Student: The target is a DUF3870 domain-containing protein from Brevibacillus: MSRSNSLVMTAGFAEFPKDTSLHEVYRMIGCVMIVDKETETIHDISFTFVMELSNQFLANLLRGVSLRNGLDEVRKRLKESIKVPGVGAIQYAIQQAYDRYCELK

The starting nanobody, numbered sequentially, is: QVQLQESGGGLVQAGGSLRLSCAASGTTFRILAMGWYRQAPGKEREFVATILINGRTIYADSVKGRFTISRDNAKNTVYLQMNSLKPEDTAVYYCAVITIGGKLQWYWGQGTQVTVSS

Computed backbone of the complex, before any changes:
């Protein structure tokens, strides 16, 4: 069958922890995640309200990651590569996008 | 609440071009993404293209190289330039907008018909 439209777009967001520099500067982080539902992988992902370098790093870290075991691999990669207090907000925004994807498939 | 006004659809011969527009008004929240979906008769609504607030664009494989999405942030308007149109592109095209405020909200246009004749 044609694979021409296997993509599903989802989104999520989270507020950074109060009393952090990230909250003071950005307040929140937004996430748009495009999932290929046939392979169950992150086709593309992008983050908003953060510096472009951080967005590119996060997108490159997560593109192609399998969602067959939920967000286990995503959490592992974030934990290993992101050593800043805001990682929880990043994880939560991705969790919201993932939950929406599960509702839509 | 966000109101979406689509325009630019119509009838065109195969190989032709159309440009769709979608203007978002009444928004008091940040627009996270603007994009297009389409639905042919008897088929599920399918993703076509999106442009994110940071300018990144994403396309369905079936339209890559033929369609170009762009935006005018001053007008909160997204455009879809559709070139090299094929009969299989015939569908109702829906504008979709995602806003972020206290929560994520999806808004959909009423749809505009694109018909590509062979």
């Amino acid at each position: 069958m044609s694979r021409s439209n296997s993509l599903v777009m989802t989104a999520g967001f989270a507020e950074f922890p109060k009393d952090t520099s990230l909250h003071e500067v950005y307040r929140m982080i937004g996430c748009v995640m495009i999932v290929d539902k046939e392979t169950e992988t992150i086709h593309d992902i992008s983050f908003t309200f953060v510096m472009e370098l951080s967005n590119q790093f996060l997108a490159n870290l997560l593109r192609g990651v399998s969602l067959r075991n939920g967000l286990d691999e995503v959490r592992k990669r974030l934990k290993e590569s992101i050593k800043v207090p805001g990682v929880g907000a990043i994880q939560y925004a991705i969790q919201q996008a993932y939950d929406r994807y599960c509702e839509l498939k | 609440q966000v109101q979406l006004q689509e325009s630019g659809g119509g009838l065109v011969q195969a190989g032709g071009s159309l440009r769709l527009s979608c203007a978002a008004s009444g928004t008091t929240f940040r627009i996270l993404a603007m994009g297009w979906y389409r639905q042919a008769p008897g088929k599920e609504r399918e993703f076509v293209a999106t442009i994110l607030i940071n300018g990144r664009t994403i396309y369905a494989d079936s339209v890559k190289g033929r369609f170009t999405i762009s935006r005018d942030n001053a007008k909160n308007t997204v455009y879809l330039q559709m070139n090299s149109l094929k009969p299989e592109d015939t569908a109702v095209y829906y504008c979709a907008v995602i806003t972020i405020g206290g929560k994520l909200q999806w808004y959909w246009g009423q749809g505009t018909q694109v018909t590509v004749s062979s």

All structures and binding changes here are computed predictions, not measurements.

What does T50Y/L104V do?

Tutor: It is predicted to bind more weakly. In the starting design, our baseline, the binder's framework-adjacent CDR2 residue Thr50 lies against the target's Met9, and Leu104 in CDR3 covers the target's Ala11, Gly12 and Phe13. Tyrosine may crowd one spot, or valine fall short of the other, but the candidate has no reliable pose to check.

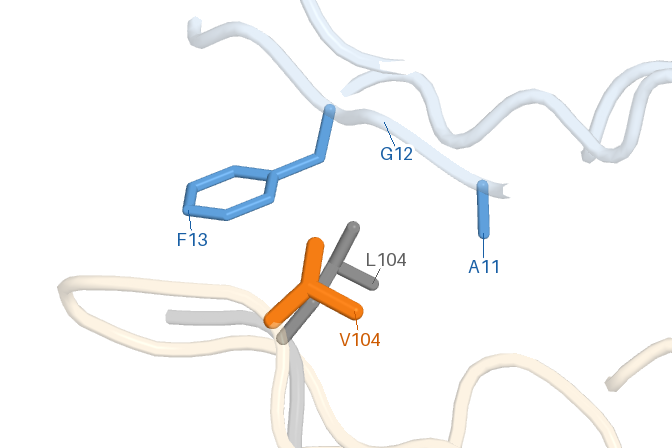
L104V beside target Ala11, Gly12 and Phe13, with the old side chain gray, the new one orange and target residues blue. Dashes in these pictures mark polar contacts in a single prediction; only those that persist from model to model count as bonds in the text.

Student: And L32S/I98V/L104P?

Tutor: This is expected to hurt badly. The binder's Leu32, in CDR1, rests on target Val32 and Thr48, while its Ile98, in CDR3, only grazes target Met9 and Ala11. All three substitutions shrink nonpolar side chains, which could cost buried surface, though the new placement is uncertain.

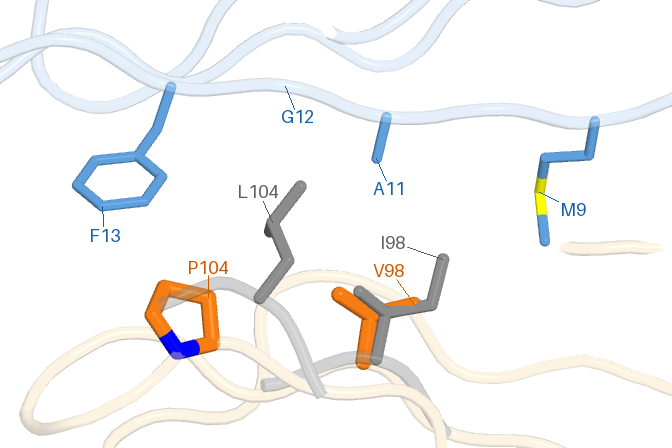
L104P and I98V, overlaid on the baseline pose, near target Met9, Ala11, Gly12 and Phe13.

Student: What about R30Y/R56E/I98F?

Tutor: Binding is predicted to be much weaker, with no dependable pose. The binder's Arg30 leans on target Phe49. Its Arg56, in CDR2, forms a salt bridge with target Asp44, though close to the target's like-charged Arg63. Glutamate might repel Asp44, but the two new aromatic rings could also be responsible.

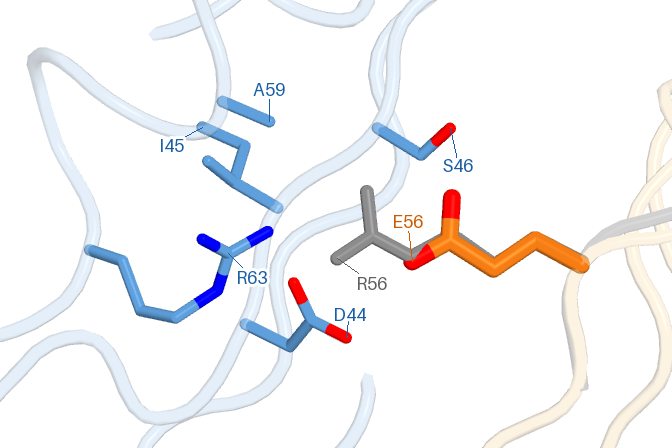
R56E, overlaid on the baseline pose, near target Asp44, Ser46 and Arg63.

Student: How does I98L/G102F fare?

Tutor: It is predicted to be strongly deleterious. Both CDR3 residues make only glancing contact in the baseline, Gly102 with target Phe13. The new contacts are unresolved; perhaps replacing a flexible glycine or reshaping residue 98 disturbs the loop.

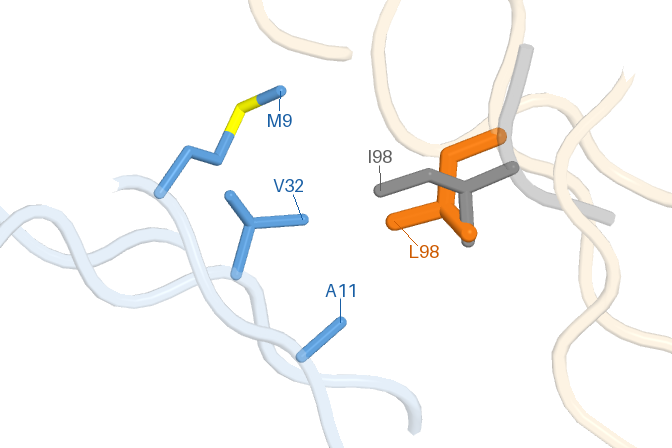
I98L near target Met9, Ala11 and Val32.

Student: What happens with L32Y/I100Y?

Tutor: The pair is predicted to impair binding severely. The binder's Ile100, in CDR3, nestles among target Phe13, Met28 and Phe49. Tyrosine brings bulk and a hydroxyl both there and at Leu32's site. Either might fit poorly, but no trustworthy pose emerges.

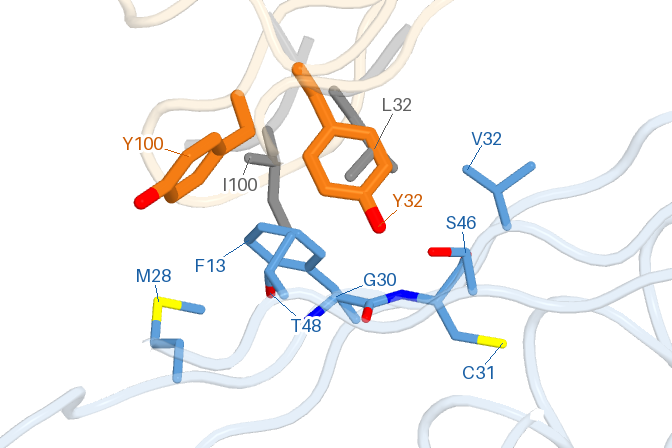
L32Y and I100Y near target Phe13, Met28, Val32 and Thr48.

Student: And R30P/L32Y/I53T?

Tutor: Much weaker binding is predicted here too. The binder's Ile53, in CDR2, touches target Thr48, so these substitutions all alter residues meeting the target's Thr48 and Phe49 stretch. Proline could also constrain CDR1. Without a settled pose, the cause stays open.

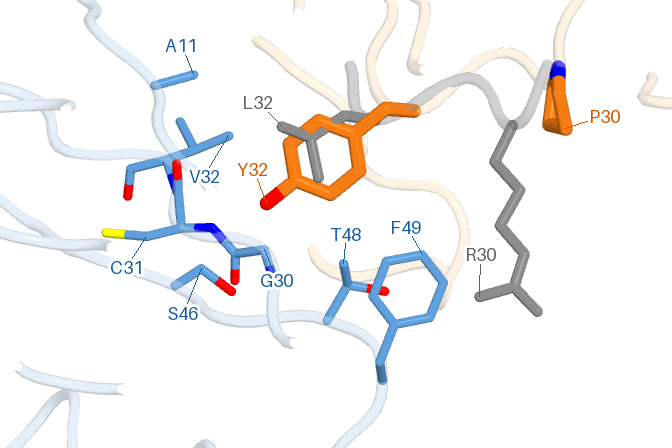
L32Y and R30P near target Val32, Thr48 and Phe49.

Student: What of R56K/I100L/L104F?

Tutor: It is expected to hurt. Lysine keeps the charge facing target Asp44, and both CDR3 positions stay hydrophobic beside target Phe13. Reach and shape may therefore matter, although the modelled complex is too uncertain to show where.

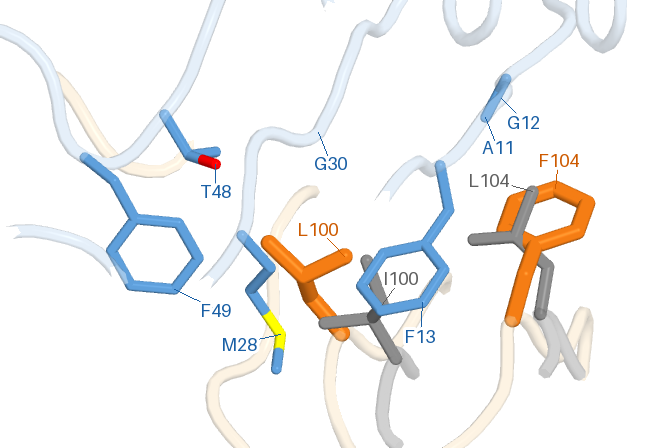
I100L and L104F near target Ala11, Phe13, Met28 and Phe49.

Student: What does I53D do alone?

Tutor: It is predicted to bind more tightly, and becomes the baseline. The binder's Asp53 still touches target Thr48 and now reaches Phe49. Binder Leu32 trades target Thr48 for Gly30 and Phe49, and binder Leu52 picks up target Ser46, while binder Asn54 loses its hydrogen bond to that serine. A small polar side chain may let the loops settle better here.

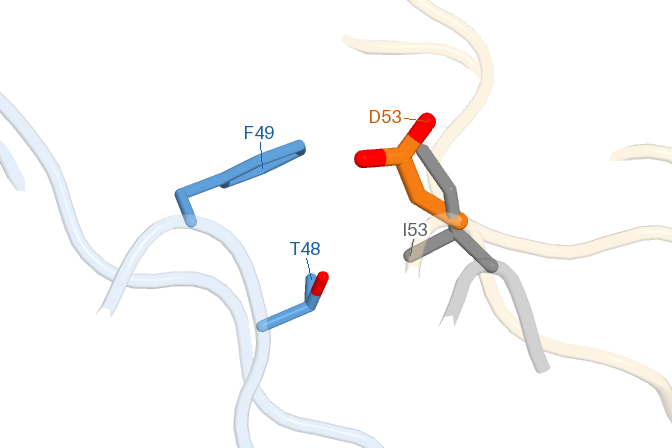
I53D beside target Thr48 and Phe49.

Student: And adding L32F?

Tutor: That is predicted to be highly deleterious. The binder's Leu32 now sits against target Gly30, Val32 and Phe49. A rigid ring may not fit in this arrangement, but no credible pose is available to confirm a clash.

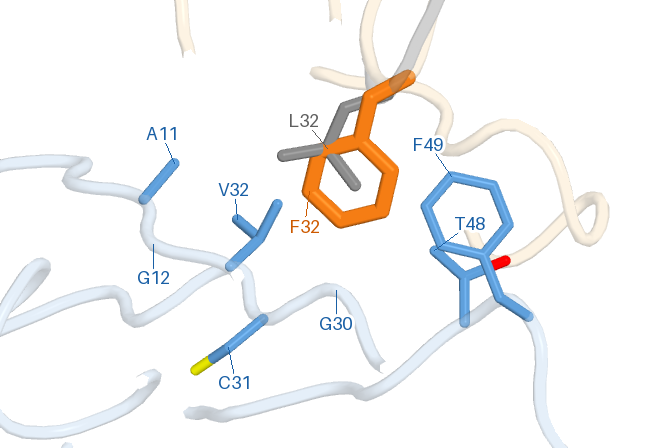
L32F, overlaid on the baseline pose, near target Gly30, Val32 and Phe49.

Student: How about L32F/R56N/I58L?

Tutor: This is predicted to improve binding greatly, and is the new baseline. The binder's Phe32 keeps leucine's partners and adds target Cys31 and Thr48. In CDR2, Asn56 gives up the Asp44 salt bridge, escapes the nearby positive Arg63, and hydrogen-bonds to target Ser46 and Glu52. Where Ile58 met only target Ile34, Leu58 also spreads over Val32, Asp44, Ile45 and Ser46.

Elsewhere, binder Tyr37 gains a hydrogen bond to the target's Met9 backbone, and binder Leu52 and Asn54 engage target Thr48. Since L32F alone was predicted to hurt, its effect seems to depend on its companions, and no single substitution can take the credit.

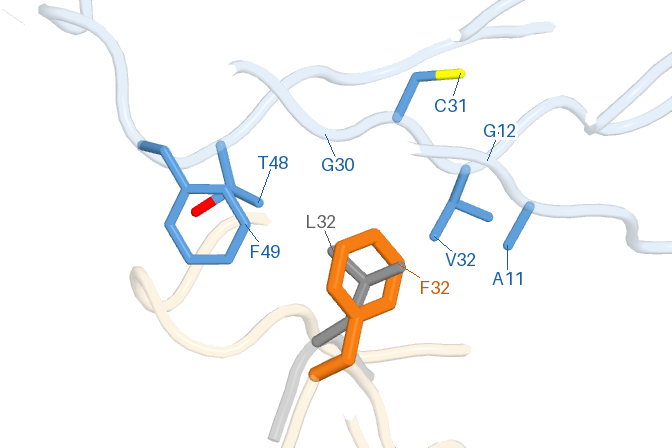
L32F near target Gly30, Cys31, Val32, Thr48 and Phe49.

Student: What does N56G do?

Tutor: It is predicted to bind more weakly. Glycine cannot make the side-chain hydrogen bonds to target Ser46 and Glu52, and binder Asn54 also loses its bond to target Thr48. This suggests that Asn56 both grips the target and steadies CDR2.

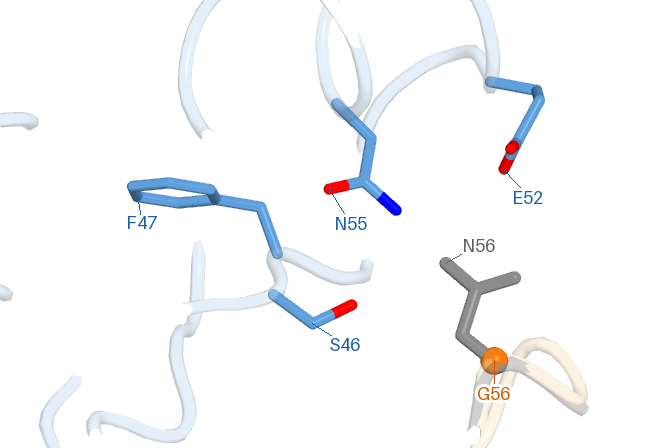
N56G near target Ser46 and Glu52.

Student: And L52F/N56D?

Tutor: Expect it to hurt considerably, with no convincing pose. The binder's Leu52 fits against target Val32, Ser46, Phe47 and Thr48, where a ring might be cramped. Aspartate at 56 loses the amide's hydrogen-bond donor and would put negative charge near target Glu52. Either could explain it.

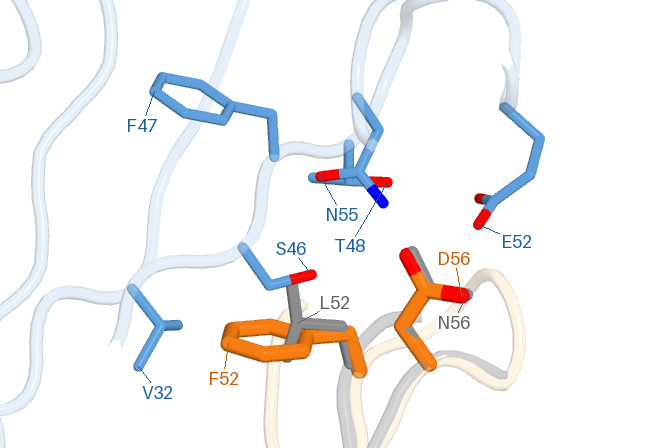
L52F and N56D, overlaid on the baseline pose, near target Val32, Ser46, Thr48 and Glu52.

Student: What about N56Y/G102E?

Tutor: It is predicted to impair binding sharply. Tyrosine may be too long to reproduce Asn56's bonds, and glutamate adds charge where the binder's Gly102 skims target Phe13. Both ideas are tentative, since the candidate cannot be placed reliably.

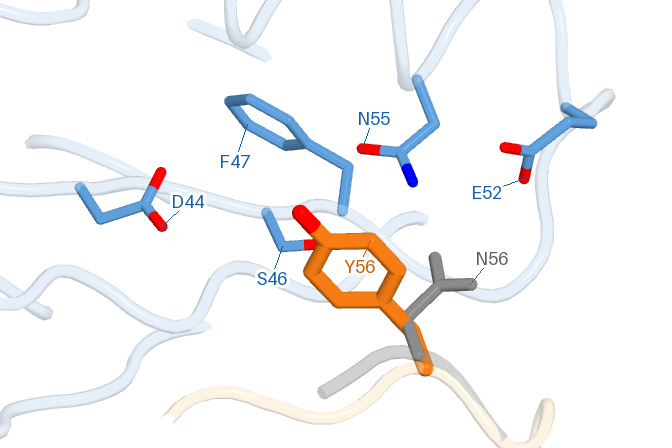
N56Y near target Ser46 and Glu52.

Student: How does F29Y/I100L fare?

Tutor: It is predicted to be beneficial, so the baseline takes both substitutions. The binder's residue 29, in CDR1, has no lasting target contact before or after, and Leu100 meets target Phe13 and Phe49 just as isoleucine did. Trp106, in CDR3, gains target Ala11, while binder Phe32 loses target Val32. These shifts don't clearly explain the gain.

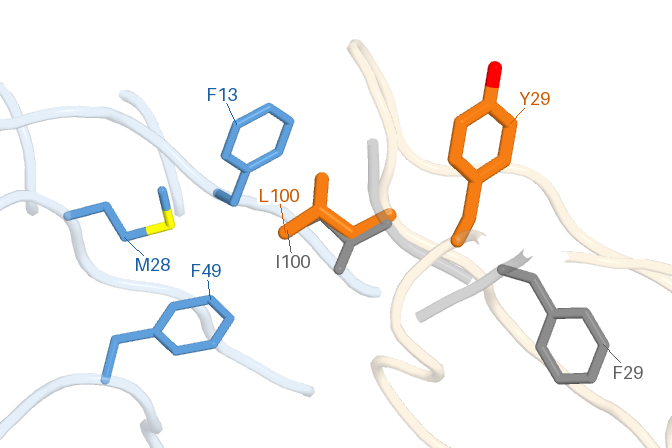
I100L and F29Y, with target Phe13, Met28 and Phe49.

Student: And F32L/G102R/W106F?

Tutor: Weaker binding is predicted. The binder's Phe32 covered target Gly30, Cys31, Thr48 and Phe49, whereas leucine just brushes Cys31, Val32 and Thr48. Phe106 keeps target Thr10 and Arg100 but loses tryptophan's hold on Met9 and Ala11. Arg102, like glycine, hardly reaches target Phe13. Binder Leu52 gains target Phe47, and binder Leu58 loses target Ile45. Shrinking the two aromatic residues is a plausible cause, though neither is isolated.

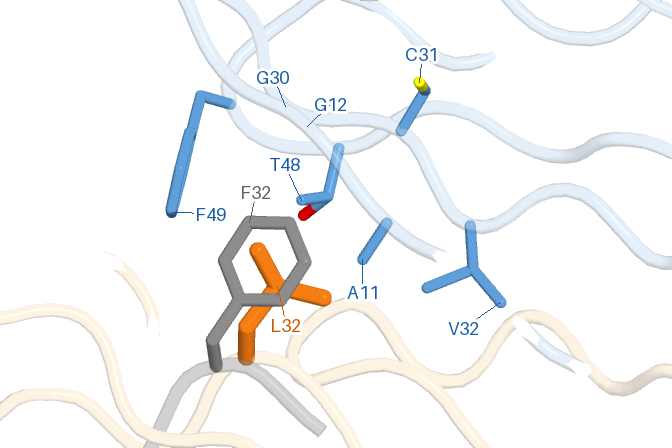
F32L near target Gly30, Cys31, Val32, Thr48 and Phe49.

Student: What happens with N54R/W106L?

Tutor: It is predicted to bind far more weakly. The binder's Asn54 hydrogen-bonds to target Thr48 and the Phe47 backbone, a close fit that long arginine may not match. Leucine also offers less surface than Trp106. The candidate's own contacts remain undetermined.

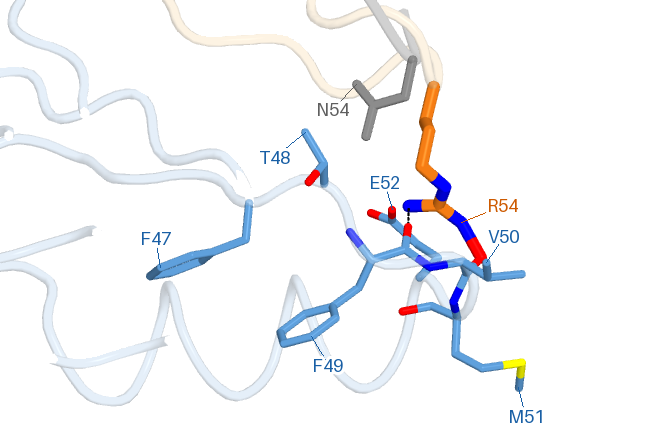
N54R near target Phe47, Thr48 and Phe49.

Student: And R30P/D53N/L104P?

Tutor: This is expected to hurt a great deal. The binder's Pro30 loses arginine's contact with target Phe49. Asp53 had come to hydrogen-bond with target Thr48, which Asn53 merely grazes, and Pro104 keeps target Ala11 and Phe13 but misses Gly12. Binder Phe32, Leu52 and Trp106 lose target Phe49, Thr48 and Ala11, respectively. Although Phe32 regains target Val32 and Asn56 bonds to the target's Phe47 backbone, the interface seems to loosen overall.

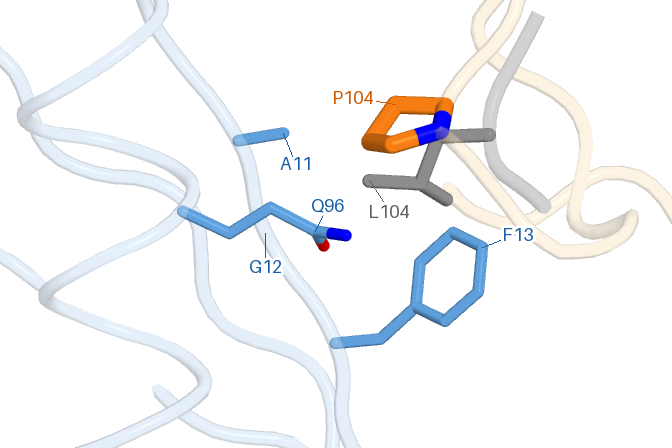
L104P near target Ala11, Gly12 and Phe13.

Student: Which design comes out best?

Tutor: The one carrying F29Y/L32F/I53D/R56N/I58L/I100L. It has a confidently modelled interface and is predicted to bind far more tightly than the start: QVQLQESGGGLVQAGGSLRLSCAASGTTYRIFAMGWYRQAPGKEREFVATILDNGNTLYADSVKGRFTISRDNAKNTVYLQMNSLKPEDTAVYYCAVITLGGKLQWYWGQGTQVTVSS

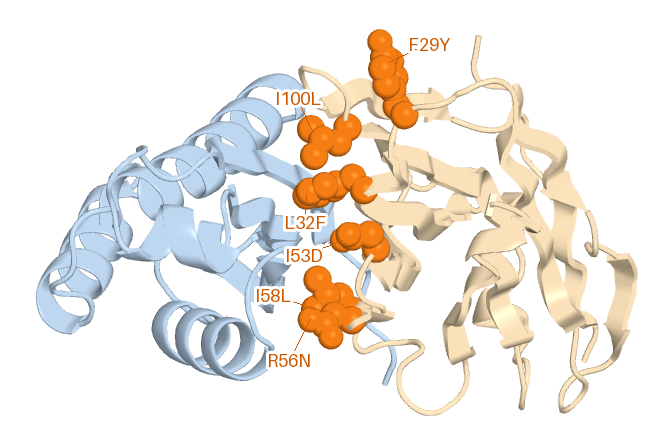
The final complex, with the target pale blue, the binder pale orange and side chains that differ from the start as orange spheres.

Student: So what does this target want from a binder?

Tutor: The predictions favor nonpolar coverage of its strands, bordered by short polar side chains. On the binder, that means Phe32 over target Gly30, Cys31, Thr48 and Phe49, provided Asn56 and Leu58 accompany it, with Leu52 and Leu58 around target Val32. In CDR3, Leu100 and Leu104 flank target Phe13, and broad Trp106 spans Met9 to Ala11. Binder Tyr37, Phe47 and Thr50 also meet target Met9, and Arg30 lies along target Phe49.

For the polar border, they favor binder Asp53 and Asn54 bonding to target Thr48, and Asn56 bridging target Ser46 and Glu52. At the edge, binder Glu44 pairs with target Lys37, Glu46 with Asn5, and Asp61 with His43.

They disfavor glycine at binder position 56 and Phe32 introduced alone. More tentatively, because these came in combinations, they argue against acidic or aromatic residues at 56, larger ones at 52 and 54, smaller ones at 104 and 106, proline at 30, and replacing Ile98 or Gly102.